# A nanobody against the protein component of ribonuclease P

The surface our nanobody covered ran from a helix, with exposed aromatic side chains, across the neighbouring strands and out to an edge bearing lysine and arginine. It belonged to the ribonuclease P protein component from Eubacteriales. Every structure and every change in binding that I describe was computed, and none was measured.

The target sequence: MIDKKKLILRKQSDFNRIYRRGYSRGSKYIVILYMKNRLDYTRVAFVASKKVGNSVERNRACRLMRESFRFLKEDIYKGYDIIFVARKSIILSGKEEVQKSMRQSLVQCNLIEKKYRENERRRD

The starting nanobody: QLQLVESGGGLVQAGGSMRLSCAASGSDDIFIMGWHRQAPGKQRELVAAIVDDLTYLDDSVKGRFTISRDNTKNTVYLQMNSLKVEDTAVYYCARKFFNRPNKPYWGQGTQVTVSS

This is the structural model for those sequences.
């Protein structure tokens, strides 16, 4: 059986707990809501409200976030519940922009392993 | 500075309805908002939250309460239907800011009393 289902946040009580007791970080295309869980794995949700757009636009927003997460997930620390919320600006974005925004947010939240300081030196 | 002004509370019979409003002054940045309540002798508890337009409701009020926002009025609403005596409490509007400690900014509160 596929264990991937246990990696998805679905319960309303989990969302309420994260709102009440968790932290948030906003970026250009996404908002991250997060907190430590008591599991040995990280759980995620990808959400887009009607403010983002119609159903096609919301589905695209969630797909962009889901694909960005899949690219980054091996470096993301275990033991967290993370909700990725699309901002309206995401409808004018592409895969690379969302992925960069997500990585930056995760680094700033100390949720992702910093693999390589060489990229930081190139920014100098 | 941001101020939160709650209104709409009062006395209502069980089974009745009431709408609370929370107006945020000075900014249309009301992205993360919530309603909490504190019953006599109890701790303040989360009732509903809204992140952008995504809503979260406590199980005790799911199906009876709705949270929404009107960005043109910079206002968040709590629509309360099928009220029970157990819903009697002071209701507080709260706002959280991005990239800051997990500490809400609170309104002054509005009393909701549900009589049987």
């Amino acid at each position: 059986m596929i264990d991937k289902k246990k990696l998805i946040l679905r319960k309303q009580s989990d969302f309420n707990r994260i709102y009440r007791r968790g932290y948030s970080r906003g970026s250009k295309y996404i908002v991250i809501l997060y907190m430590k869980n008591r599991l040995d794995y990280t759980r995620v949700a990808f959400v887009a409200s009607k403010k983002v757009g119609n159903s096609v636009e919301r589905n695209r927003a969630c797909r962009l976030m889901r694909e960005s997460f899949r690219f980054l997930k091996e470096d993301i620390y275990k033991g967290y519940d993370i909700i990725f919320v699309a901002r309206k600006s995401i409808i004018l974005s592409g895969k690379e922009e969302v992925q960069k925004s997500m990585r930056q947010s995760l680094v700033q939240c100390n949720l992702i392993e910093k693999k390589y300081r060489e990229n930081e030196r190139r920014r100098d | 500075q941001l101020q939160l002004v709650e209104s709409g509370g009062g006395l209502v019979q069980a089974g009745g309805s009431m709408r609370l409003s929370c107006a945020a002054s000075g900014s249309d940045d009301i992205f993360i908002m919530g309603w909490h309540r504190q019953a006599p002798g109890k701790q303040r508890e989360l009732v509903a939250a809204i992140v952008d337009d995504l809503t979260y409701l406590d199980d005790s009020v799911k199906g009876r309460f709705t949270i929404s926002r009107d960005n043109t009025k910079n206002t968040v609403y709590l629509q309360m239907n099928s009220l029970k005596v157990e819903d009697t409490a002071v209701y507080y509007c709260a706002r959280k800011f991005f990239n800051r400690p997990n500490k809400p900014y609170w309104g002054q509160g509005t009393q909701v009393t549900v009589s049987s």

I number residues sequentially along each chain, without an antibody numbering scheme. At the start, target Y19 on the helix was surrounded by binder I32, G34, L46, A49 and K96. The binder's CDR2 loop stretched from target Q12 to S49 and K51, while CDR3 lay along target R20 through G26. Each step made one mutation in the parent sequence, meaning the best design up to that point.

Step 1. We began with M to P at position 33, in CDR1, where the methionine only grazed target Y19. The proline variant was predicted to be a far weaker binder than the parent sequence. It could not be placed on the target with confidence. Proline restricts the backbone and removes its amide hydrogen, so I suspect it distorted the segment that presented binder G34 for a hydrogen bond to target Y19.

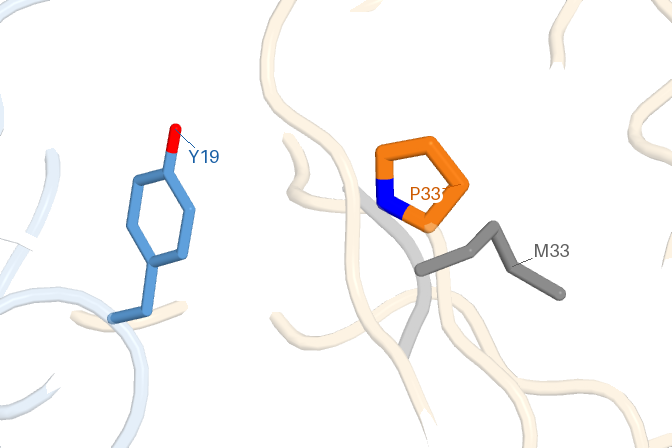
M to P at binder position 33 beside target Y19, with the old side chain in gray, the new one in orange and the target in blue. Dashes in these pictures mark polar contacts in a single prediction; the discussion ignores those that don't recur across predictions.

Step 2. Next came I to T at position 32, a CDR1 residue that rested against target Y19. Relative to the parent sequence, this made the modelled interaction neither stronger nor weaker, and the isoleucine stayed. The threonine just brushed target S24 and the pose shifted, with binder A49 leaving target Y19 and binder Y56 reaching it. Gains and losses may have roughly cancelled.

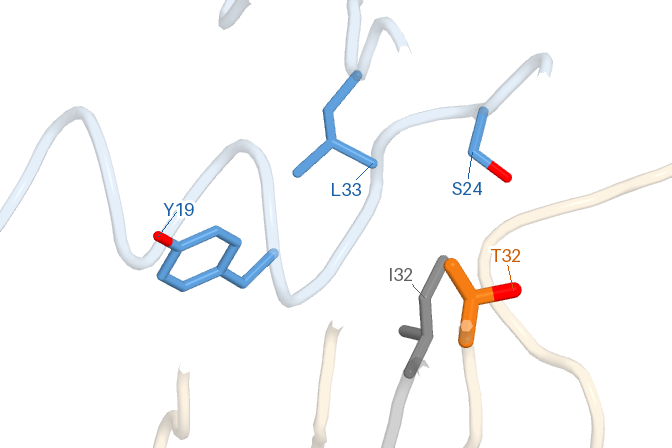
I to T at binder position 32, with target Y19, S24 and L33.

Step 3. At the base of CDR3, A to M at position 94 replaced an alanine in faint contact with target Y19. For predicted binding, the mutation was detrimental. No reliable pose emerged, so I can only suggest that the longer side chain lacked room there.

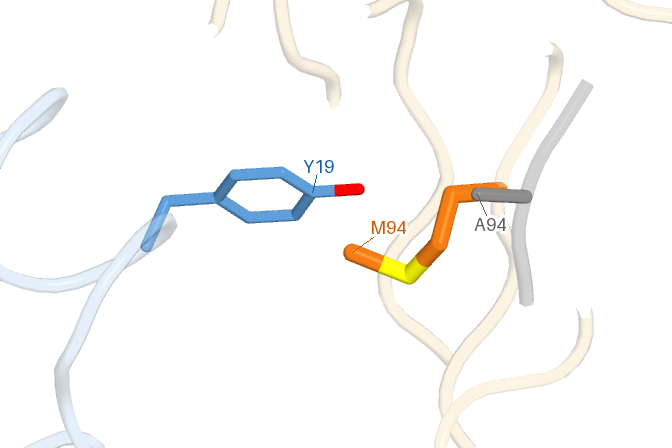
A to M at binder position 94, with target Y19.

Step 4. The mutation N to T at position 99 changed a CDR3 residue that paired backbone to backbone with target S24, lay against R25 and hydrogen-bonded to the backbone of G26. Predicted affinity stood about level with that of the parent sequence, which we kept. Of those contacts, threonine retained only the one with R25, while binder F31 picked up target R87. Apparently the hydrogen bonds were dispensable, or their loss was offset elsewhere.

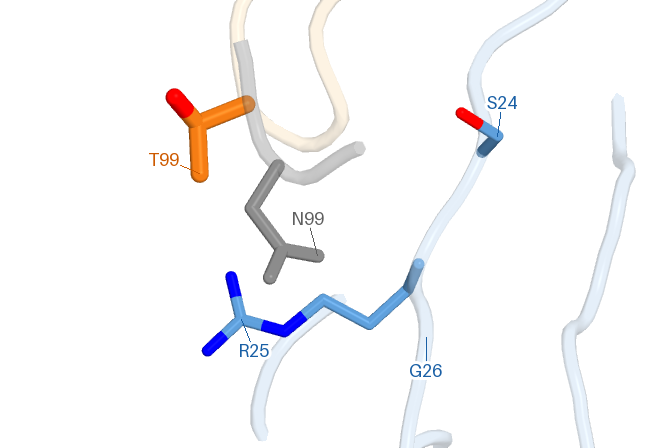
N to T at binder position 99, with target S24, R25 and G26.

Step 5. In CDR2, T to A at position 55 trimmed a residue that scarcely reached target Q12. If I had to sum up the prediction in a word, it would be neutral, and the parent sequence was unchanged. The alanine made no lasting contact with the target, and there had probably been little to lose.

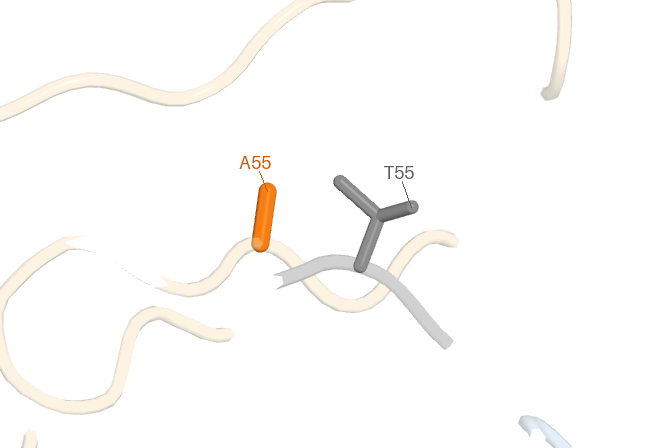
T to A at binder position 55, with no target residue near enough to draw.

Step 6. Then came P to G at position 101, in CDR3, where the proline had no consistent contact with the target. The glycine variant was predicted to be a stronger binder, and it became the parent sequence. Glycine itself only skimmed target Y23, but binder K96 gained a hydrogen bond to the backbone of target G22, while binder N102 lost one to the backbone of R20. My reading is that a more flexible backbone let the loop settle better against the target.

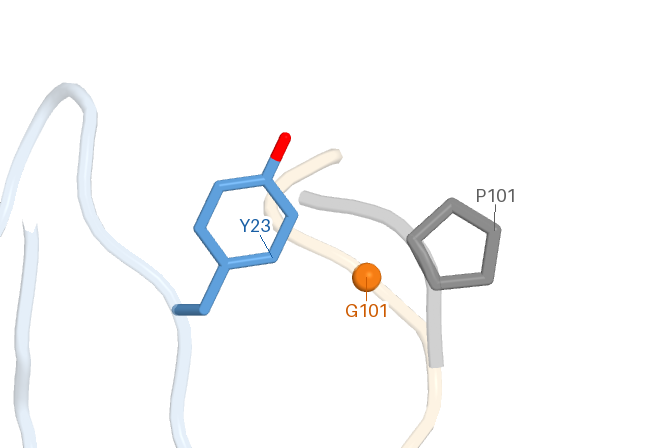
P to G at binder position 101, with target Y23.

Step 7. Next door, N to M at position 102 replaced an asparagine that hydrogen-bonded to the backbone of target R21 and leaned on Y23. Relative to the parent sequence, this made the computed interaction weaker. Methionine found no steady partner, and as the pose moved, the salt bridge between binder D52 and target K51 was lost. The amide had probably tethered CDR3 in a way that a nonpolar side chain could not.

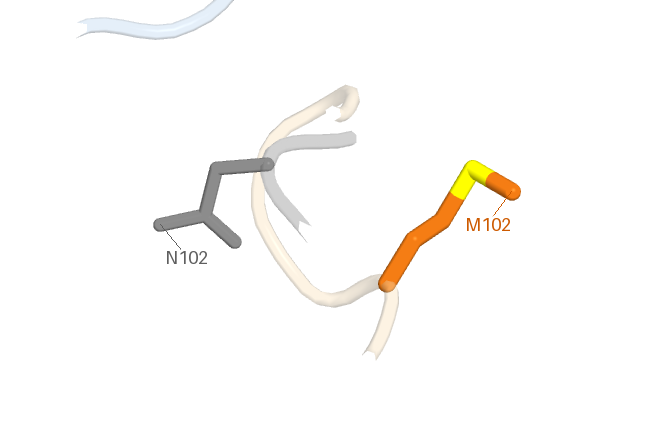
N to M at binder position 102, with the old binder laid onto the new pose and no target residue close enough to draw.

Step 8. In CDR2, D to K at position 52 reversed the charge of a residue that hydrogen-bonded to target S49 and formed a salt bridge with K51. For predicted binding, this was severely detrimental. The nanobody no longer had a trustworthy pose. A likely cause was repulsion, since the lysine brought a positive charge to an already positive part of the target.

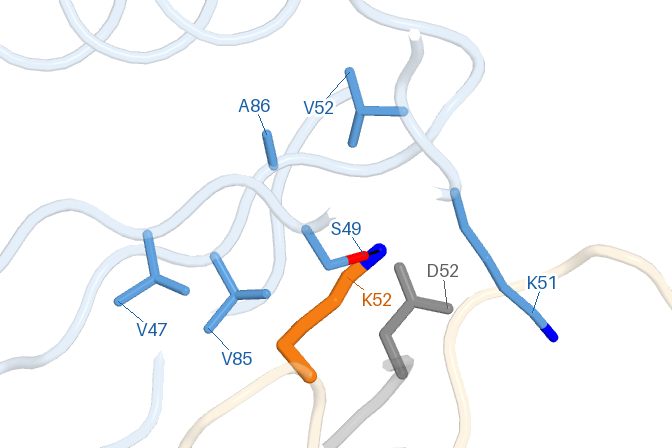
D to K at binder position 52, with target residues including V47, S49, K51 and V85.

Step 9. We returned to CDR3 with N to R at position 102, again replacing the asparagine that met target Y23 and the backbone of R21. Expected affinity fell below that of the parent sequence. Arginine held no stable contact, and the pose shifted, separating binder A49 from target Y19 and binder Y56 from Q12, just as with methionine. Since arginine can donate hydrogen bonds too, the two results suggested that asparagine's short reach mattered along with its polarity.

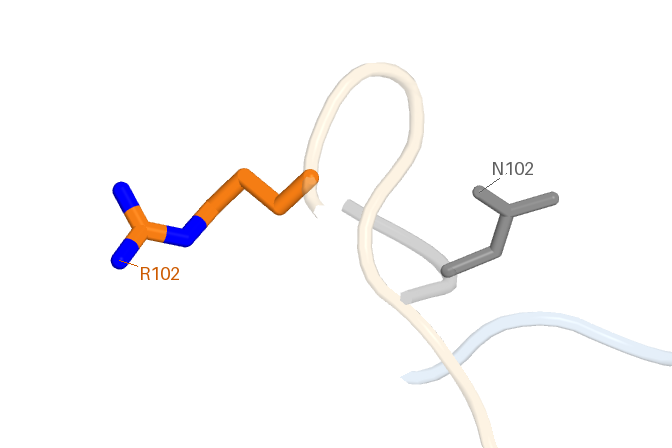
N to R at binder position 102, with the old binder overlaid on the new pose and no target residue within drawing range.

Step 10. The mutation G to A at position 101 added a methyl group to the CDR3 glycine that lightly touched target Y23. In a word, the prediction was worse. Alanine made fuller contact with Y23, while binder L54 lost touch with target S49. With both proline and alanine behind glycine, I infer that backbone freedom counted for more here than side-chain contact.

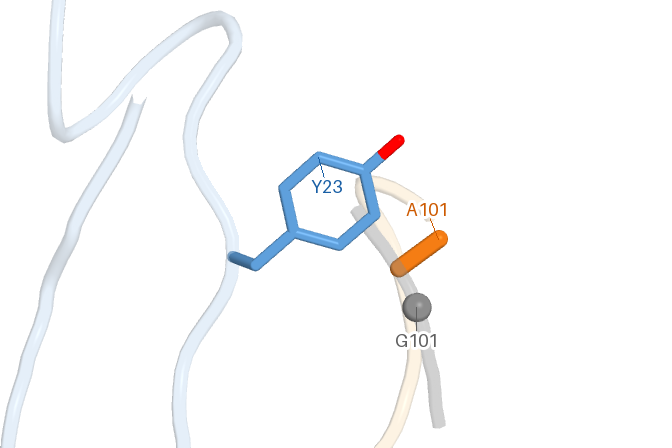
G to A at binder position 101, with target Y23.

Step 11. Back in CDR2, D to P at position 52 removed the aspartate that engaged target S49 and K51. This variant was modelled as a weaker binder than the parent sequence. Proline sat against target S49 and V85 without the hydrogen bond or salt bridge, and binder V51 and L54 came away from target L33 and V47, respectively. Removing the charge cost less than reversing it had, which fitted a preference for an acid here.

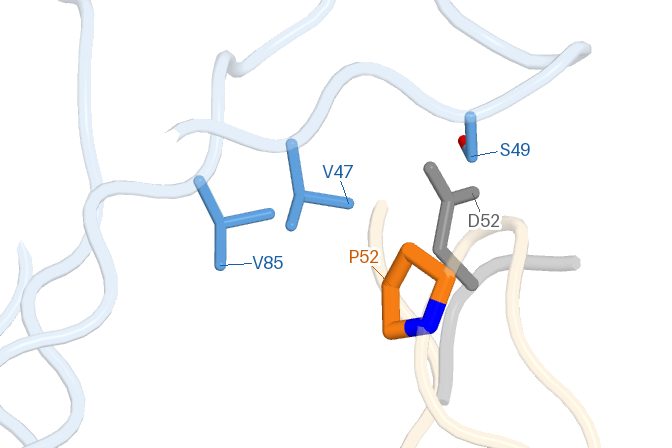
D to P at binder position 52, with target V47, S49 and V85 and the old binder laid onto the new pose.

Step 12. In CDR1, F to V at position 31 shrank a side chain that lay against target V31 and V85. Relative to the parent sequence, this made the predicted interaction much weaker. There was no dependable pose to inspect. Valine is also hydrophobic, but it may have been too short to fill the space the ring had occupied or to support the loop's shape.

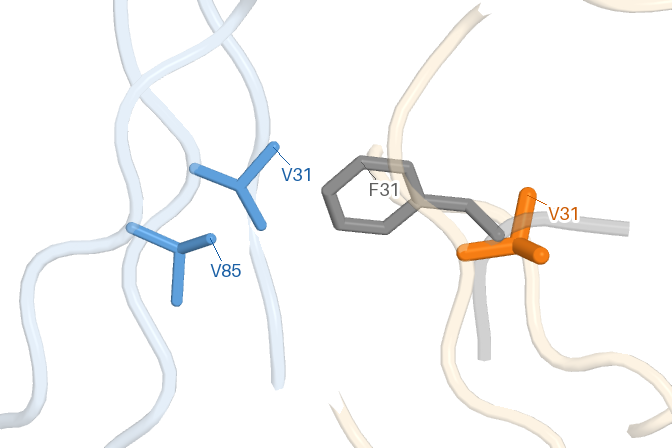
F to V at binder position 31, with target V31 and V85.

Step 13. In CDR3, F to Y at position 98 added a hydroxyl to a ring that rested on target G26 and V31. For predicted binding, this was beneficial, and the tyrosine joined G101 in the parent sequence. It stayed on target G26, but both it and binder F31 lost contact with V31. Meanwhile, binder D52 traded its bonds to target S49 and K51 for a salt bridge with R87, and the backbone of binder D53 hydrogen-bonded to S49. The hydroxyl had no evident partner, so the gain may have come from this wider rearrangement.

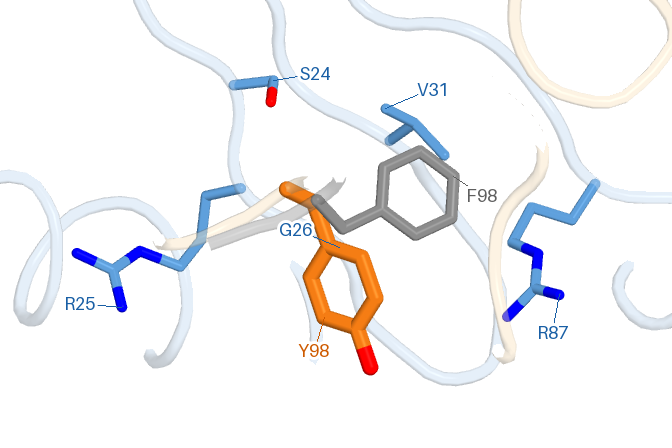
F to Y at binder position 98, with target S24, R25, G26, V31 and R87.

Step 14. The mutation Y to F at position 56 took the hydroxyl off a CDR2 tyrosine that lay along target Q12, F15 and N16 and hydrogen-bonded to N16. Computed affinity stood far below that of the parent sequence. Phenylalanine kept only the contact with F15, and binder D53 lost its hydrogen bond to target S49. The hydroxyl had probably held the ring against the polar side of the helix.

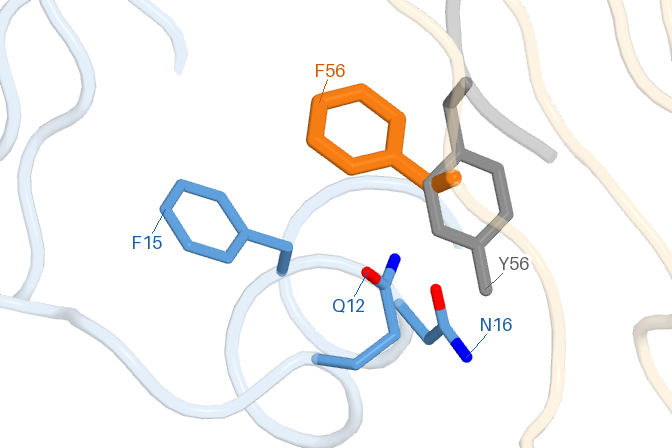
Y to F at binder position 56, with target Q12, F15 and N16.

Step 15. One residue along, L to Y at position 57 replaced a leucine in marginal contact with target Q12. My word for this prediction would be neutral, and the leucine stayed. Tyrosine also only grazed Q12, which suggested that this position lay at the fringe of the interface.

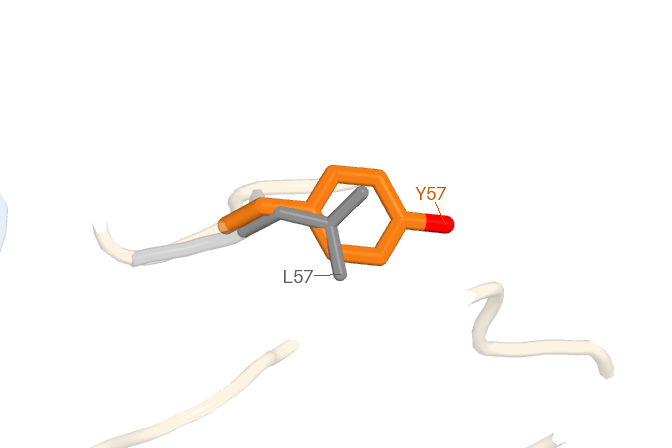
L to Y at binder position 57, with no target residue close enough to show.

Step 16. At the start of CDR2, A to M at position 49 enlarged a residue that sat against target Y19. The methionine variant was predicted to be a far weaker binder than the parent sequence. It still touched Y19, but the pose shifted, binder G34 lost its hydrogen bond to Y19, and framework residue L46 came off target N16 and Y19. The extra bulk seems to have wedged the nanobody away from the helix, and new contacts by binder F31 did not make up for it.

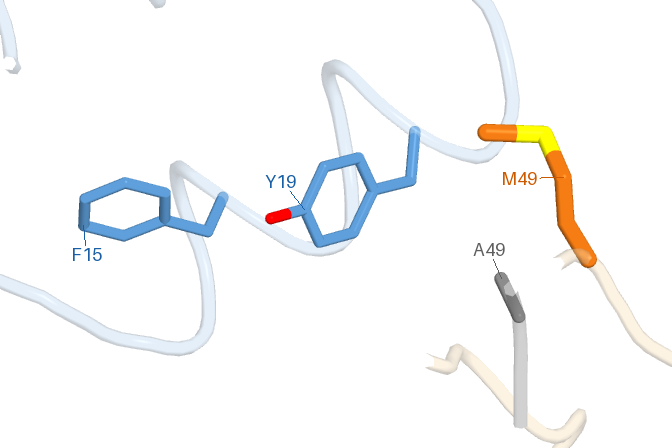
A to M at binder position 49, with target F15 and Y19.

Step 17. Also in CDR2, L to E at position 54 replaced a leucine nestled among target F15, V47, S49 and V85. Relative to the parent sequence, this weakened the modelled interaction greatly. Glutamate kept the contact with V47 and hydrogen-bonded to the backbone of S49, but no longer touched F15 or V85. That bond was probably poor compensation for putting a charge into a largely hydrophobic patch.

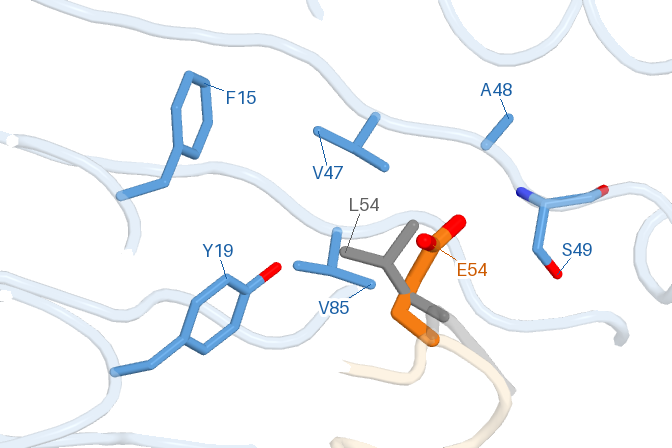
L to E at binder position 54, with target residues including F15, V47, S49 and V85.

Step 18. In CDR3, Y to N at position 98 exchanged the ring lying on target G26 for a small amide. For predicted binding, this was strongly detrimental. Asparagine only brushed target S24 and R25, and in the shifted pose binder G34 lost its hydrogen bond to target Y19 and binder D52 its salt bridge with R87. Glycine leaves the target backbone exposed, and a flat ring, whether phenylalanine or tyrosine, probably covered it much better.

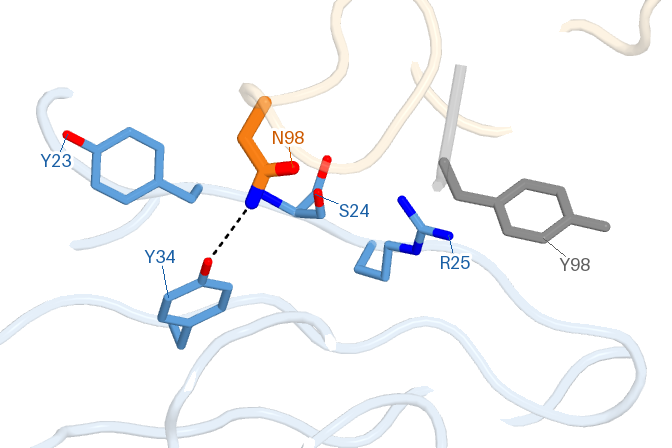
Y to N at binder position 98, with target Y23, S24, R25 and Y34 and the old binder laid onto the new pose.

Step 19. The mutation Y to N at position 56 revisited the CDR2 tyrosine that touched target Q12 and F15 and hydrogen-bonded to N16. Predicted affinity stood below that of the parent sequence. Asparagine reached Q12 and F15 but not N16, and binder D52 lost its salt bridge with target R87, although CDR1 gained contacts. Both replacements at this position lost the bond to N16, so I infer that it mattered. Asparagine's polarity, or those CDR1 contacts, may explain why it suffered less than phenylalanine.

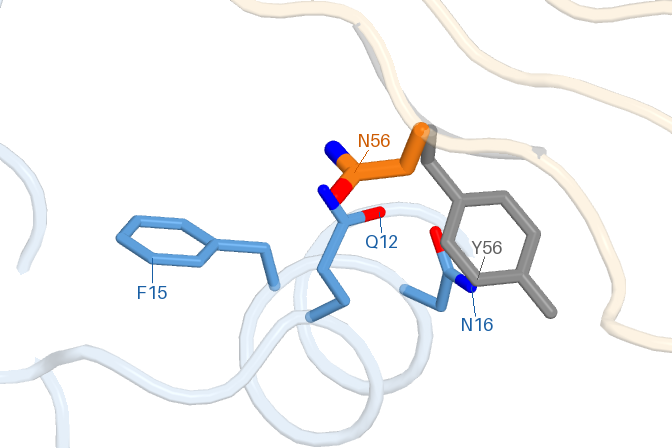
Y to N at binder position 56, with target Q12, F15 and N16 and the old binder overlaid on the new pose.

The best design overall was the one from step 13, carrying P to G at position 101 and F to Y at position 98. It was predicted to bind far better than the starting nanobody, although confidence in its modelled interface was only moderate.

Its sequence: QLQLVESGGGLVQAGGSMRLSCAASGSDDIFIMGWHRQAPGKQRELVAAIVDDLTYLDDSVKGRFTISRDNTKNTVYLQMNSLKVEDTAVYYCARKFYNRGNKPYWGQGTQVTVSS

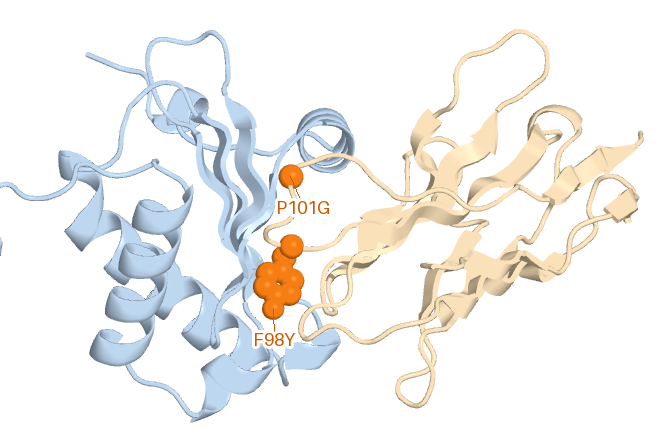
The whole final complex, with the target in pale blue, the binder in pale orange and the mutated positions 98 and 101 as orange spheres.

So what did this target want from a binder? At the helix, the predictions favored a close fit around target Y19, made by the backbone of binder G34 together with L46, V51, K96 and a small alanine at position 49. They also favored tyrosine at position 56, with a ring for target F15 and a hydrogen bond for N16. On the strands, they preferred a hydrophobic leucine at position 54, against target V47 and V85, and an aromatic ring at position 98 over target G26, with tyrosine the best of those tried. At the basic edge they favored aspartate at position 52, which in the final model joined binder D29 in pairing with target R87.

In CDR3, the preference was for a flexible glycine at position 101 and a short, polar asparagine at position 102 to meet the target backbone. Phenylalanine was much preferred to valine at position 31, though that comparison came before its contacts rearranged. Binder positions 32, 55, 57 and 99 each tolerated the one mutation tried. The predictions argued against proline at position 33 or 52, extra bulk at 49 or 94, a positive charge at 52, a negative charge at 54, long side chains at 102, and giving up either the hydroxyl at 56 or the ring at 98.